Mutating a nanobody against a cytoplasmic protein from Enterobacterales

The target, a cytoplasmic protein from Enterobacterales or one domain of it: MLAEIIKRCLNNDAGCKSIYHSEKIDTQAEVSIVVNLWEINGEITLLLTREDDLIPASDSVCPECWIKWEVLNAEDVGITPRYASFTSECQQNYWLKRHLPLS

The starting binder, a 123-residue nanobody: AVQLQASGGGFVQPGGSLRLSCAASGFTFELYAMGWFRQAPGKEREFVSAIGWDGGGTYYADSVKGRFTISRDNSKNTVYLQMNSLRAEDTATYYCAALASGGSIRELGNSYWGQGTQVTVSS

Co-folded model of the target and the binder:
């Protein structure tokens, strides 16, 4: 379940090994870009790309950002979906809440 | 159209060396983090190495650290993997990938993948 591995990587849970990380500040476009690549339990490779405005709108509770998740390798584990994208953290958090199992 | 053409594979004895190349076209190469993955018969594809768009950060799977070196030449739109001290377990099809853009992700697509090149390490 894609939502489960996203949550585990965001929490830095055991079994989520960061295998690539980069940050870039693009002052011309006024954005920051973060790329993360995790290996989960030696089986799943998960890519995060995130773009944030350097100066978000001051009165926005949940400012716009661009978040893309892609499963690059997980055929044996049957991870679904293989891709998710969001245009805010609120949208991501709502999606995660809906797709995570109740504890 | 995006193309990633991996080459340089072949047969080599244990302890030998190979240099893989991946020539890129159809996208702005210098904006992408690049990676190498491999898949042995009957196994899942696994991460081998990655390099950031400016050549700064390099990353390696534990199984290849100290033996493999990733590099890139943005003037040739090419990423390389120098593989030294090869072992039988390195036998696999090696794939290169354009992992993610260092530019705005609103304007660029997801990851891109090439055709693989076969590496066989056997006595």
């Amino acid at each position: 379940m894609l939502a489960e591995i996203i949550k585990r990587c965001l929490n830095n849970d055991a079994g989520c090994k960061s295998i690539y990380h980069s940050e870039k500040i693009d002052t011309q476009a006024e954005v920051s870009i973060v790329v993360n690549l995790w290996e989960i339990n030696g089986e799943i490779t998960l890519l995060l790309t995130r773009e944030d405005d350097l100066i978000p709108a001051s009165d926005s509770v949940c400012p716009e950002c661009w978040i893309k998740w892609e499963v690059l390798n997980a055929e044996d584990v049957g991870i679904t979906p293989r891709y998710a994208s969001f245009t805010s953290e609120c949208q991501q958090n709502y999606w995660l809440k809906r797709h995570l199992p109740l504890s | 159209a995006v193309q990633l053409q991996a080459s340089g594979g072949g047969f080599v004895q244990p302890g030998g060396s190979l240099r893989l190349s991946c020539a890129a076209s159809g996208f702005t190469f210098e904006l992408y983090a690049m990676g190498w993955f491999r898949q042995a018969p009957g196994k899942e594809r696994e991460f081998v190495s990655a390099i950031g768009w400016d050549g700064g950060g390099t990353y390696y799977a534990d199984s290849v650290k100290g033996r493999f070196t990733i590099s890139r030449d943005n003037s040739k739109n090419t990423v390389y993997l120098q593989m030294n001290s090869l072992r039988a377990e390195d036998t696999a099809t090696y794939y290169c990938a354009a992992l993610a853009s260092g530019g705005s992700i609103r304007e660029l697509g997801n990851s891109y993948w090439g055709q693989g090149t076969q590496v066989t390490v056997s006595s």

The site lies mostly on the target's strands. The binder's CDR1 and CDR2 loops meet target Tyr20 and its neighbours, CDR3 reaches target Glu51, Trp66, Lys68 and Glu70, and the framework covers target Ile19, Leu37 and Leu72. Numbering is sequential along each chain, not by an antibody scheme.

Every structure and effect here comes from computing and comparing predicted interfaces, not from measurement. Each mutant is made from the baseline, the best design so far.

The first mutant, p.Ile105Val, p.Gly109Asn and p.Ser111Thr in CDR3, has essentially no effect on predicted binding. The shorter Val105 keeps target Glu51 but loses Thr49, Arg50, Trp66 and Lys68. Binder Asn109 takes over the backbone hydrogen bond to target Lys68, and Thr111 retains a hydrogen bond to target Glu70. Gains and losses may cancel, and the baseline stays.

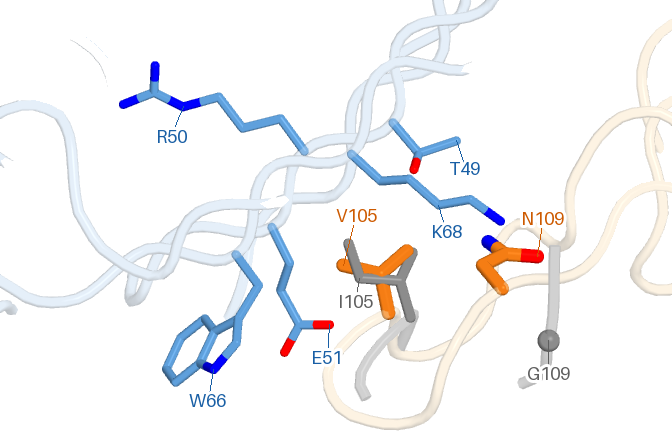
Binder p.Ile105Val and p.Gly109Asn beside target Glu51, Trp66 and Lys68, with old side chains gray, new ones orange and target residues blue. Only one of the repeated predictions is pictured each time, with dashes for its possible hydrogen bonds; the text goes by what most predictions agree on, which may be fewer bonds.

The predicted interface for p.Tyr59Asn, p.Leu99His, p.Arg106Ile and p.Ser111His is likely worse than the baseline's. No reliable pose emerges, so only the old contacts offer clues. Binder Tyr59 lies against target Ile19, Tyr20 and His21, and Arg106 forms a salt bridge with target Glu51 that uncharged isoleucine cannot make.

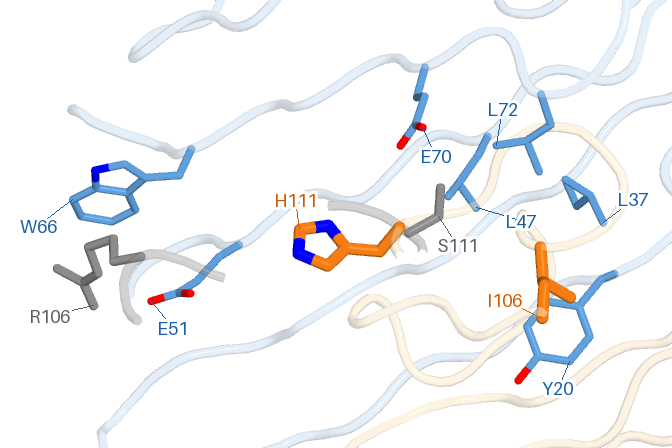
Binder p.Ser111His and p.Arg106Ile, laid onto the baseline pose, near target Glu51, Trp66 and Glu70.

Swapped into the baseline, p.Gly52Thr, p.Asn110Ile and p.Ser111Lys impair predicted binding. The mutant's placement is uncertain. In the baseline, Asn110 hydrogen-bonds to target Tyr83 and Ser111 to target Glu70. Isoleucine's side chain cannot hydrogen-bond, and lysine, despite complementing glutamate's charge, may be too long.

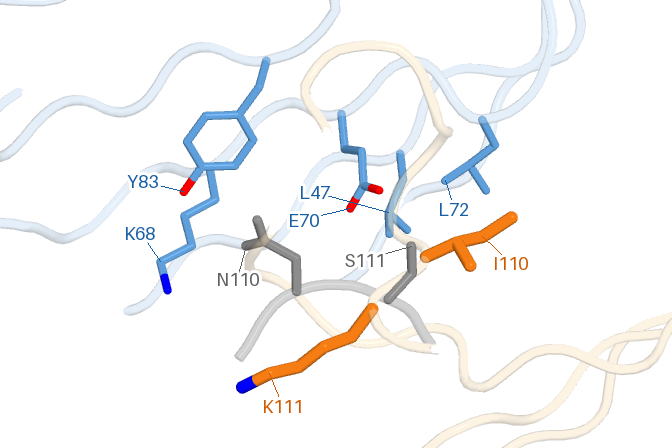
Binder p.Ser111Lys and p.Asn110Ile, laid onto the baseline pose, near target Glu70 and Tyr83.

Modeled next are p.Ala33Trp, p.Gly102Asp and p.Arg106Leu, which appear to impair binding. The new contacts cannot be trusted, but tryptophan may crowd target Tyr20 where the small Ala33 fits, and leucine cannot keep the salt bridge to target Glu51.

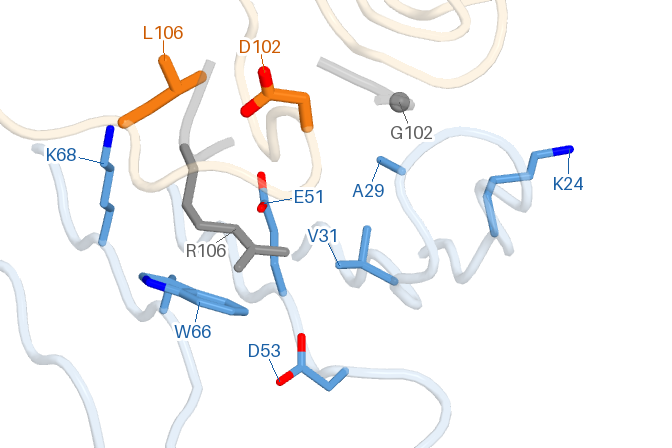
Binder p.Arg106Leu and p.Gly102Asp near target Lys24, Glu51 and Trp66.

Together, p.Gly52Asn, p.Ile105Val, p.Leu108Gly and p.Gly109Asn improve predicted binding. In CDR2, Asn52 hydrogen-bonds to target Tyr20, which glycine only grazes. Val105 keeps isoleucine's packing partners this time, and the backbone bond to target Lys68 passes to binder Asn109. The first mutant shares two of these mutations without benefit, which points toward Asn52 or Gly108 but isolates neither. All four enter the baseline.

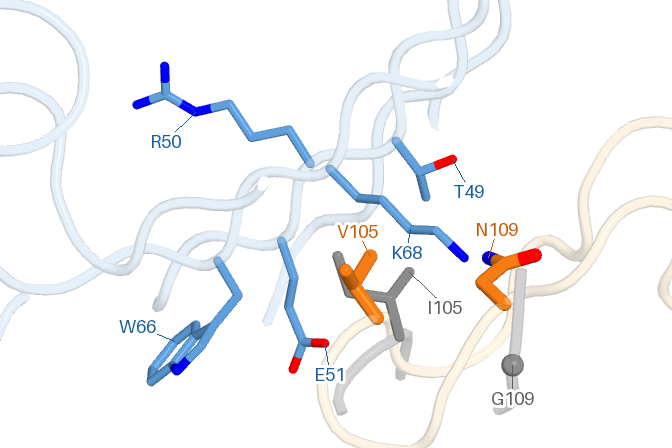
Binder p.Ile105Val and p.Gly109Asn near target Thr49, Arg50, Glu51, Trp66 and Lys68.

For p.Ala33Leu, p.Asn52Tyr, p.Asn109Val and p.Ser111Leu, the computed interface is likely far worse than the baseline's. The pose is unresolved. Larger side chains at binder positions 33 and 52 may crowd target Tyr20, while Leu111 lacks a hydroxyl to offer target Glu70.

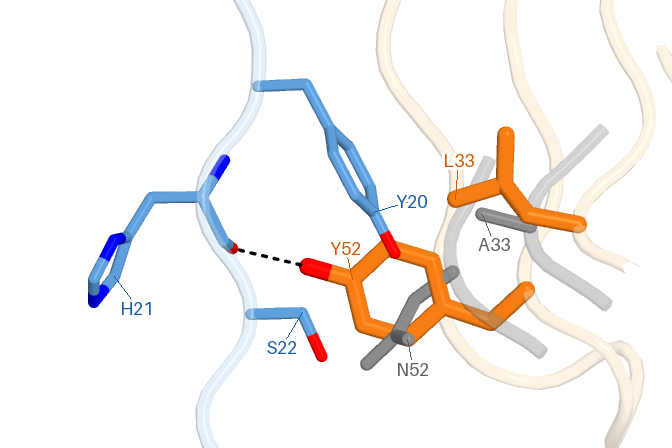
Binder p.Asn52Tyr and p.Ala33Leu near target Tyr20, His21 and Ser22.

Introduced into the baseline, p.Glu30Ser, p.Leu31Phe and p.Ser111Thr leave predicted binding about the same. In CDR1, position 30 has no lasting contact either way, and Phe31, like leucine, only brushes target Lys24. Thr111 adds a backbone bond to target Glu70 and packing against Leu72, but other packing is lost elsewhere. The mutant is set aside.

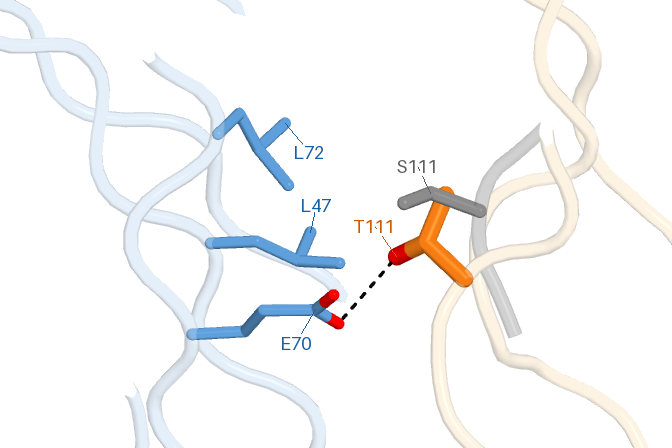
Binder p.Ser111Thr near target Leu47, Glu70 and Leu72.

When p.Asn52Thr, p.Gly102Phe and p.Ser111Lys are modeled, they appear to weaken binding. Without a dependable pose, one can only suspect disturbed hydrogen bonds to target Tyr20 and Glu70, or too little room for phenylalanine where binder Gly102 skims target Lys24 and Ile33.

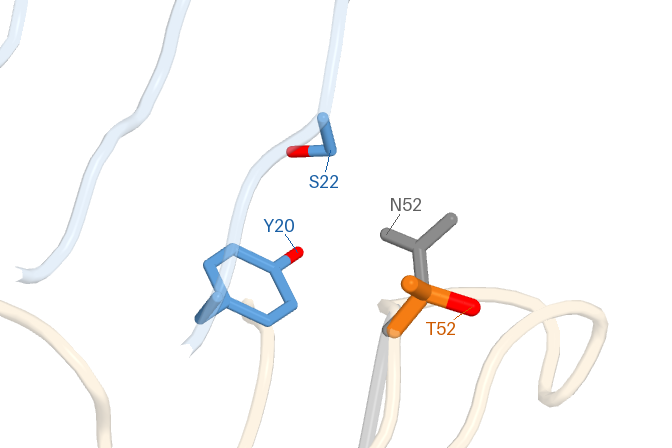
Binder p.Asn52Thr, laid onto the baseline pose, near target Tyr20 and Ser22.

Combining p.Trp53Tyr, p.Tyr59Met and p.Arg106Val greatly weakens predicted binding. The new arrangement is uncertain, but three well-connected binder residues change at once. In the baseline, Trp53 covers target Ser22, Lys24 and Val35, Tyr59 hydrogen-bonds to the backbone of target His21, and Arg106 pairs with target Glu51. Methionine and valine are poor substitutes for those polar groups.

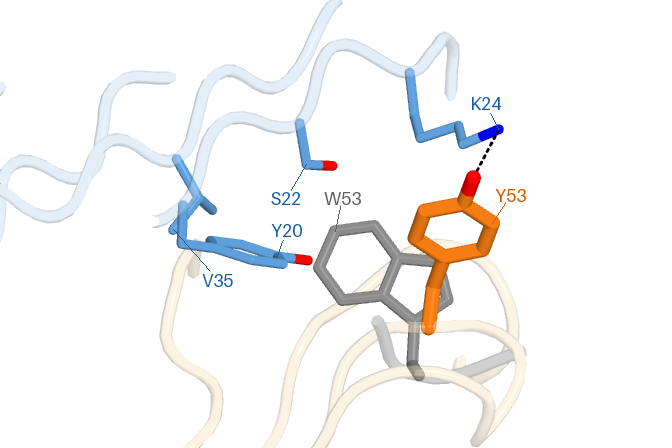
Binder p.Trp53Tyr near target Ser22, Lys24 and Val35.

The predicted interface with p.Asn52Phe, p.Val105Leu and p.Ser111Thr is likely far poorer than the baseline's, again with no trustworthy pose. Thr111 is tolerated in earlier mutants, so suspicion falls on the others. Phenylalanine lacks asparagine's amide for bonding to target Tyr20, and leucine, branching farther from the backbone than valine, may fit badly against target Thr49 and Trp66.

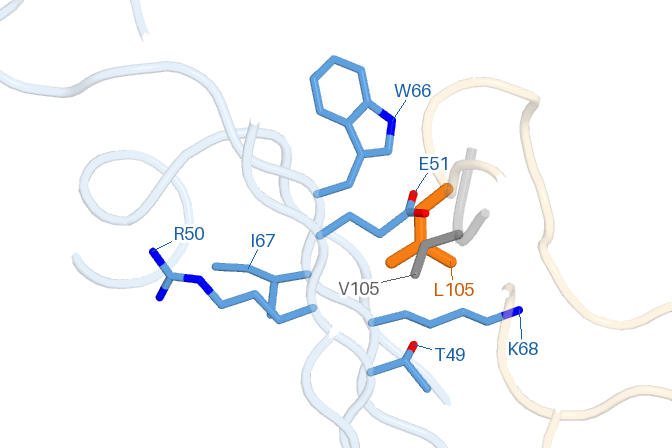
Binder p.Val105Leu near target Thr49, Glu51 and Trp66.

Placed in the baseline, p.Leu31Phe, p.Ala33Gly and p.Ser111Thr boost predicted binding. Phe31 now rests against target Lys24, and Thr111 keeps the hydrogen bond to target Glu70. Gly33 largely withdraws from target Tyr20 while binder Leu99 gains packing there, as though removing a methyl group makes room. The other two mutations bring no gain alongside p.Glu30Ser, so Gly33 plausibly matters, though keeping Glu30 might too. All three are carried forward.

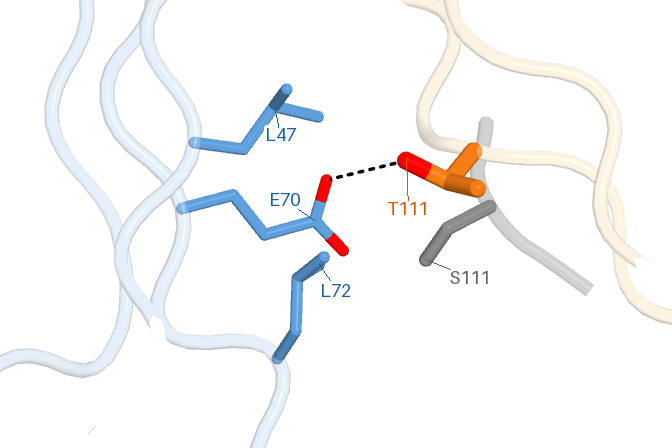
Binder p.Ser111Thr beside target Leu47, Glu70 and Leu72.

The mutant modeled with p.Phe31Leu, p.Asn52Tyr, p.Ser101Leu and p.Asn109Val appears to bind far more weakly. Leu31 trades packing on target Lys24 for a backbone hydrogen bond, and Leu101 loses a faint contact with target Ile33. Tyr52 gives up the hydrogen bond to target Tyr20, yet lies along Tyr20, His21 and Ser22 and bonds to the His21 backbone. Binder Val109 adds packing against target Thr49. These contacts do not explain so large a loss.

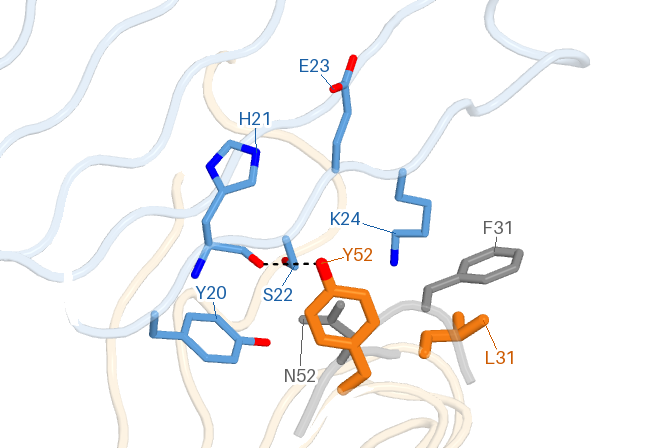
Binder p.Asn52Tyr and p.Phe31Leu near target Tyr20, His21, Ser22 and Lys24.

The set p.Trp53Gln, p.Gly102Met and p.Thr111His weakens predicted binding. Gln53 stays against target Lys24 and adds a hydrogen bond to Ser22, while binder Met102 finds no steady partner. His111 loses the hydrogen bond to target Glu70, and framework Arg45 releases target Leu72 and Ala74. A bulky residue at binder position 111 may unsettle this edge of the interface.

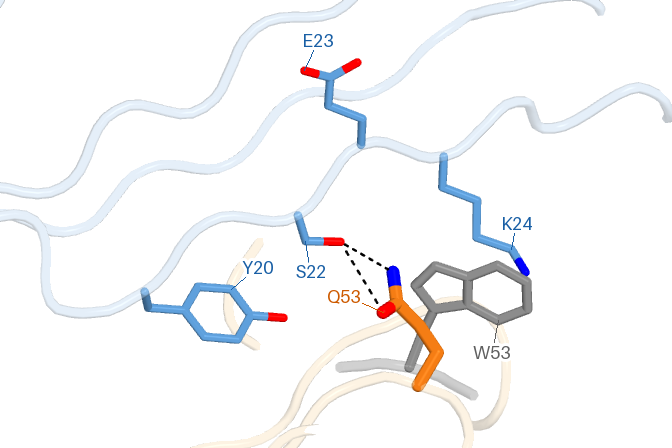
Binder p.Trp53Gln near target Ser22, Glu23 and Lys24.

With p.Phe31Tyr and p.Tyr32Asp in CDR1, the computed interface is likely better than the baseline's. Tyr31 lies against target Lys24 as phenylalanine does, and binder position 32 makes no stable contact before or after. The benefit may be indirect, since in CDR3 Ser101 gains a hydrogen bond to target Lys68 and Val105 gains packing against target Arg50. Both mutations join the baseline.

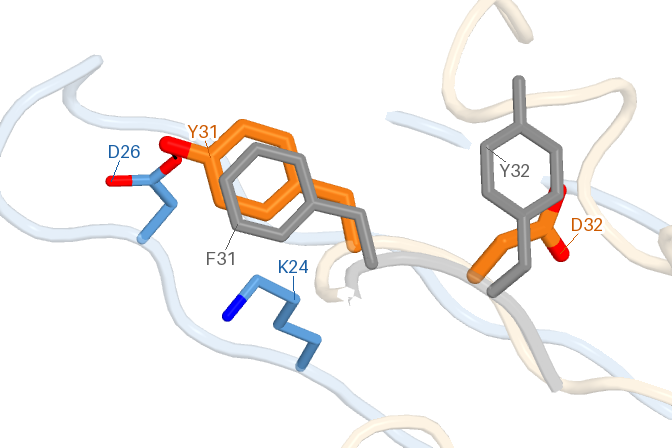
Binder p.Phe31Tyr and p.Tyr32Asp near target Lys24 and Asp26.

Swapped into this baseline, p.Ile51Arg and p.Tyr59Asn sharply impair predicted binding. Binder position 51 hardly reaches target Tyr20 in either form. Asn59 engages target Ile19, abandoning tyrosine's packing against target Tyr20 and its bond to the His21 backbone. Losing the ring's reach is a plausible cause, although Arg51 could also disturb CDR2.

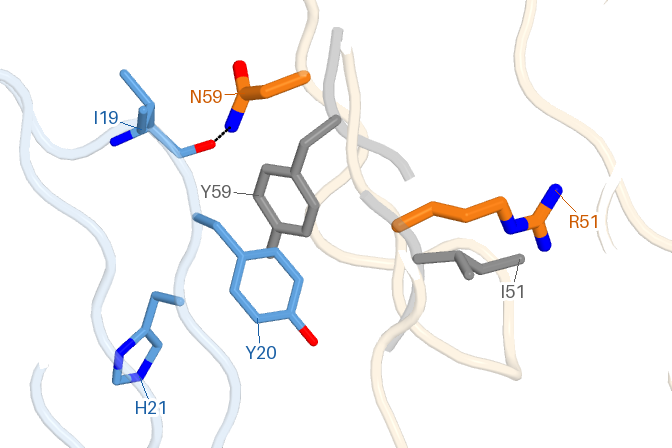
Binder p.Tyr59Asn and p.Ile51Arg near target Ile19, Tyr20 and His21.

Modeled together, p.Ala50Leu, p.Val105Leu, p.Arg106Lys and p.Asn109Leu appear to impair binding severely. Leu50 still meets target Tyr20, but Leu105 retains only target Glu51, and Leu109 loses the backbone bond to target Lys68. Lys106 stays on target Trp66 without arginine's salt bridges to Glu51 and Asp53. Positive charge alone may be insufficient, as arginine's broad guanidinium group can span two carboxylates more readily.

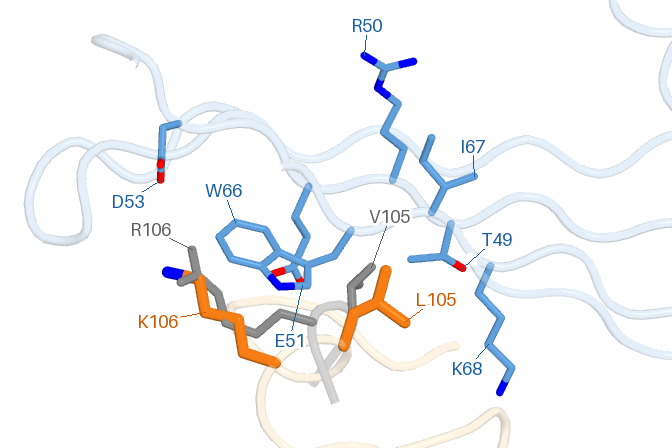
Binder p.Val105Leu and p.Arg106Lys near target Glu51, Asp53 and Trp66.

The best design overall carries p.Leu31Tyr, p.Tyr32Asp, p.Ala33Gly, p.Gly52Asn, p.Ile105Val, p.Leu108Gly, p.Gly109Asn and p.Ser111Thr. It is predicted to bind far better than the start, with moderate confidence in its modeled interface.

Its sequence: AVQLQASGGGFVQPGGSLRLSCAASGFTFEYDGMGWFRQAPGKEREFVSAINWDGGGTYYADSVKGRFTISRDNSKNTVYLQMNSLRAEDTATYYCAALASGGSVREGNNTYWGQGTQVTVSS

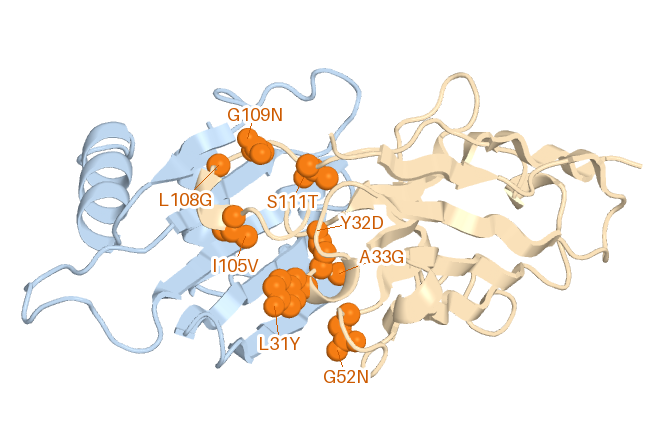
The whole final complex, with the target pale blue, the binder pale orange and side chains that differ from the start as orange spheres.

Because the mutations come in groups, preferences at single positions remain inferences. Around target Tyr20, the predictions favor a binder with a tiny residue at 33, the small polar Asn52 and the aromatic Tyr59. Against target Lys24 they favor rings at binder positions 31 and 53, which suit lysine's long, positively tipped side chain. The unmutated framework adds Phe47 against target Ile19 and Leu37, Phe37 and Trp113 against target Leu72, and Asp62 paired with target Lys17.

In CDR3, the predictions favor a beta-branched residue such as Val105 beside target Trp66, Arg106 for target Glu51 and Asp53, Asn109 with its backbone bonded to target Lys68, and a small hydroxyl side chain, serine or threonine, at 111 for target Glu70. They disfavor designs that replace binder Tyr59 or Arg106, or that put an aromatic ring at 52, leucine at 105, or bulk at 33, 102 or 111.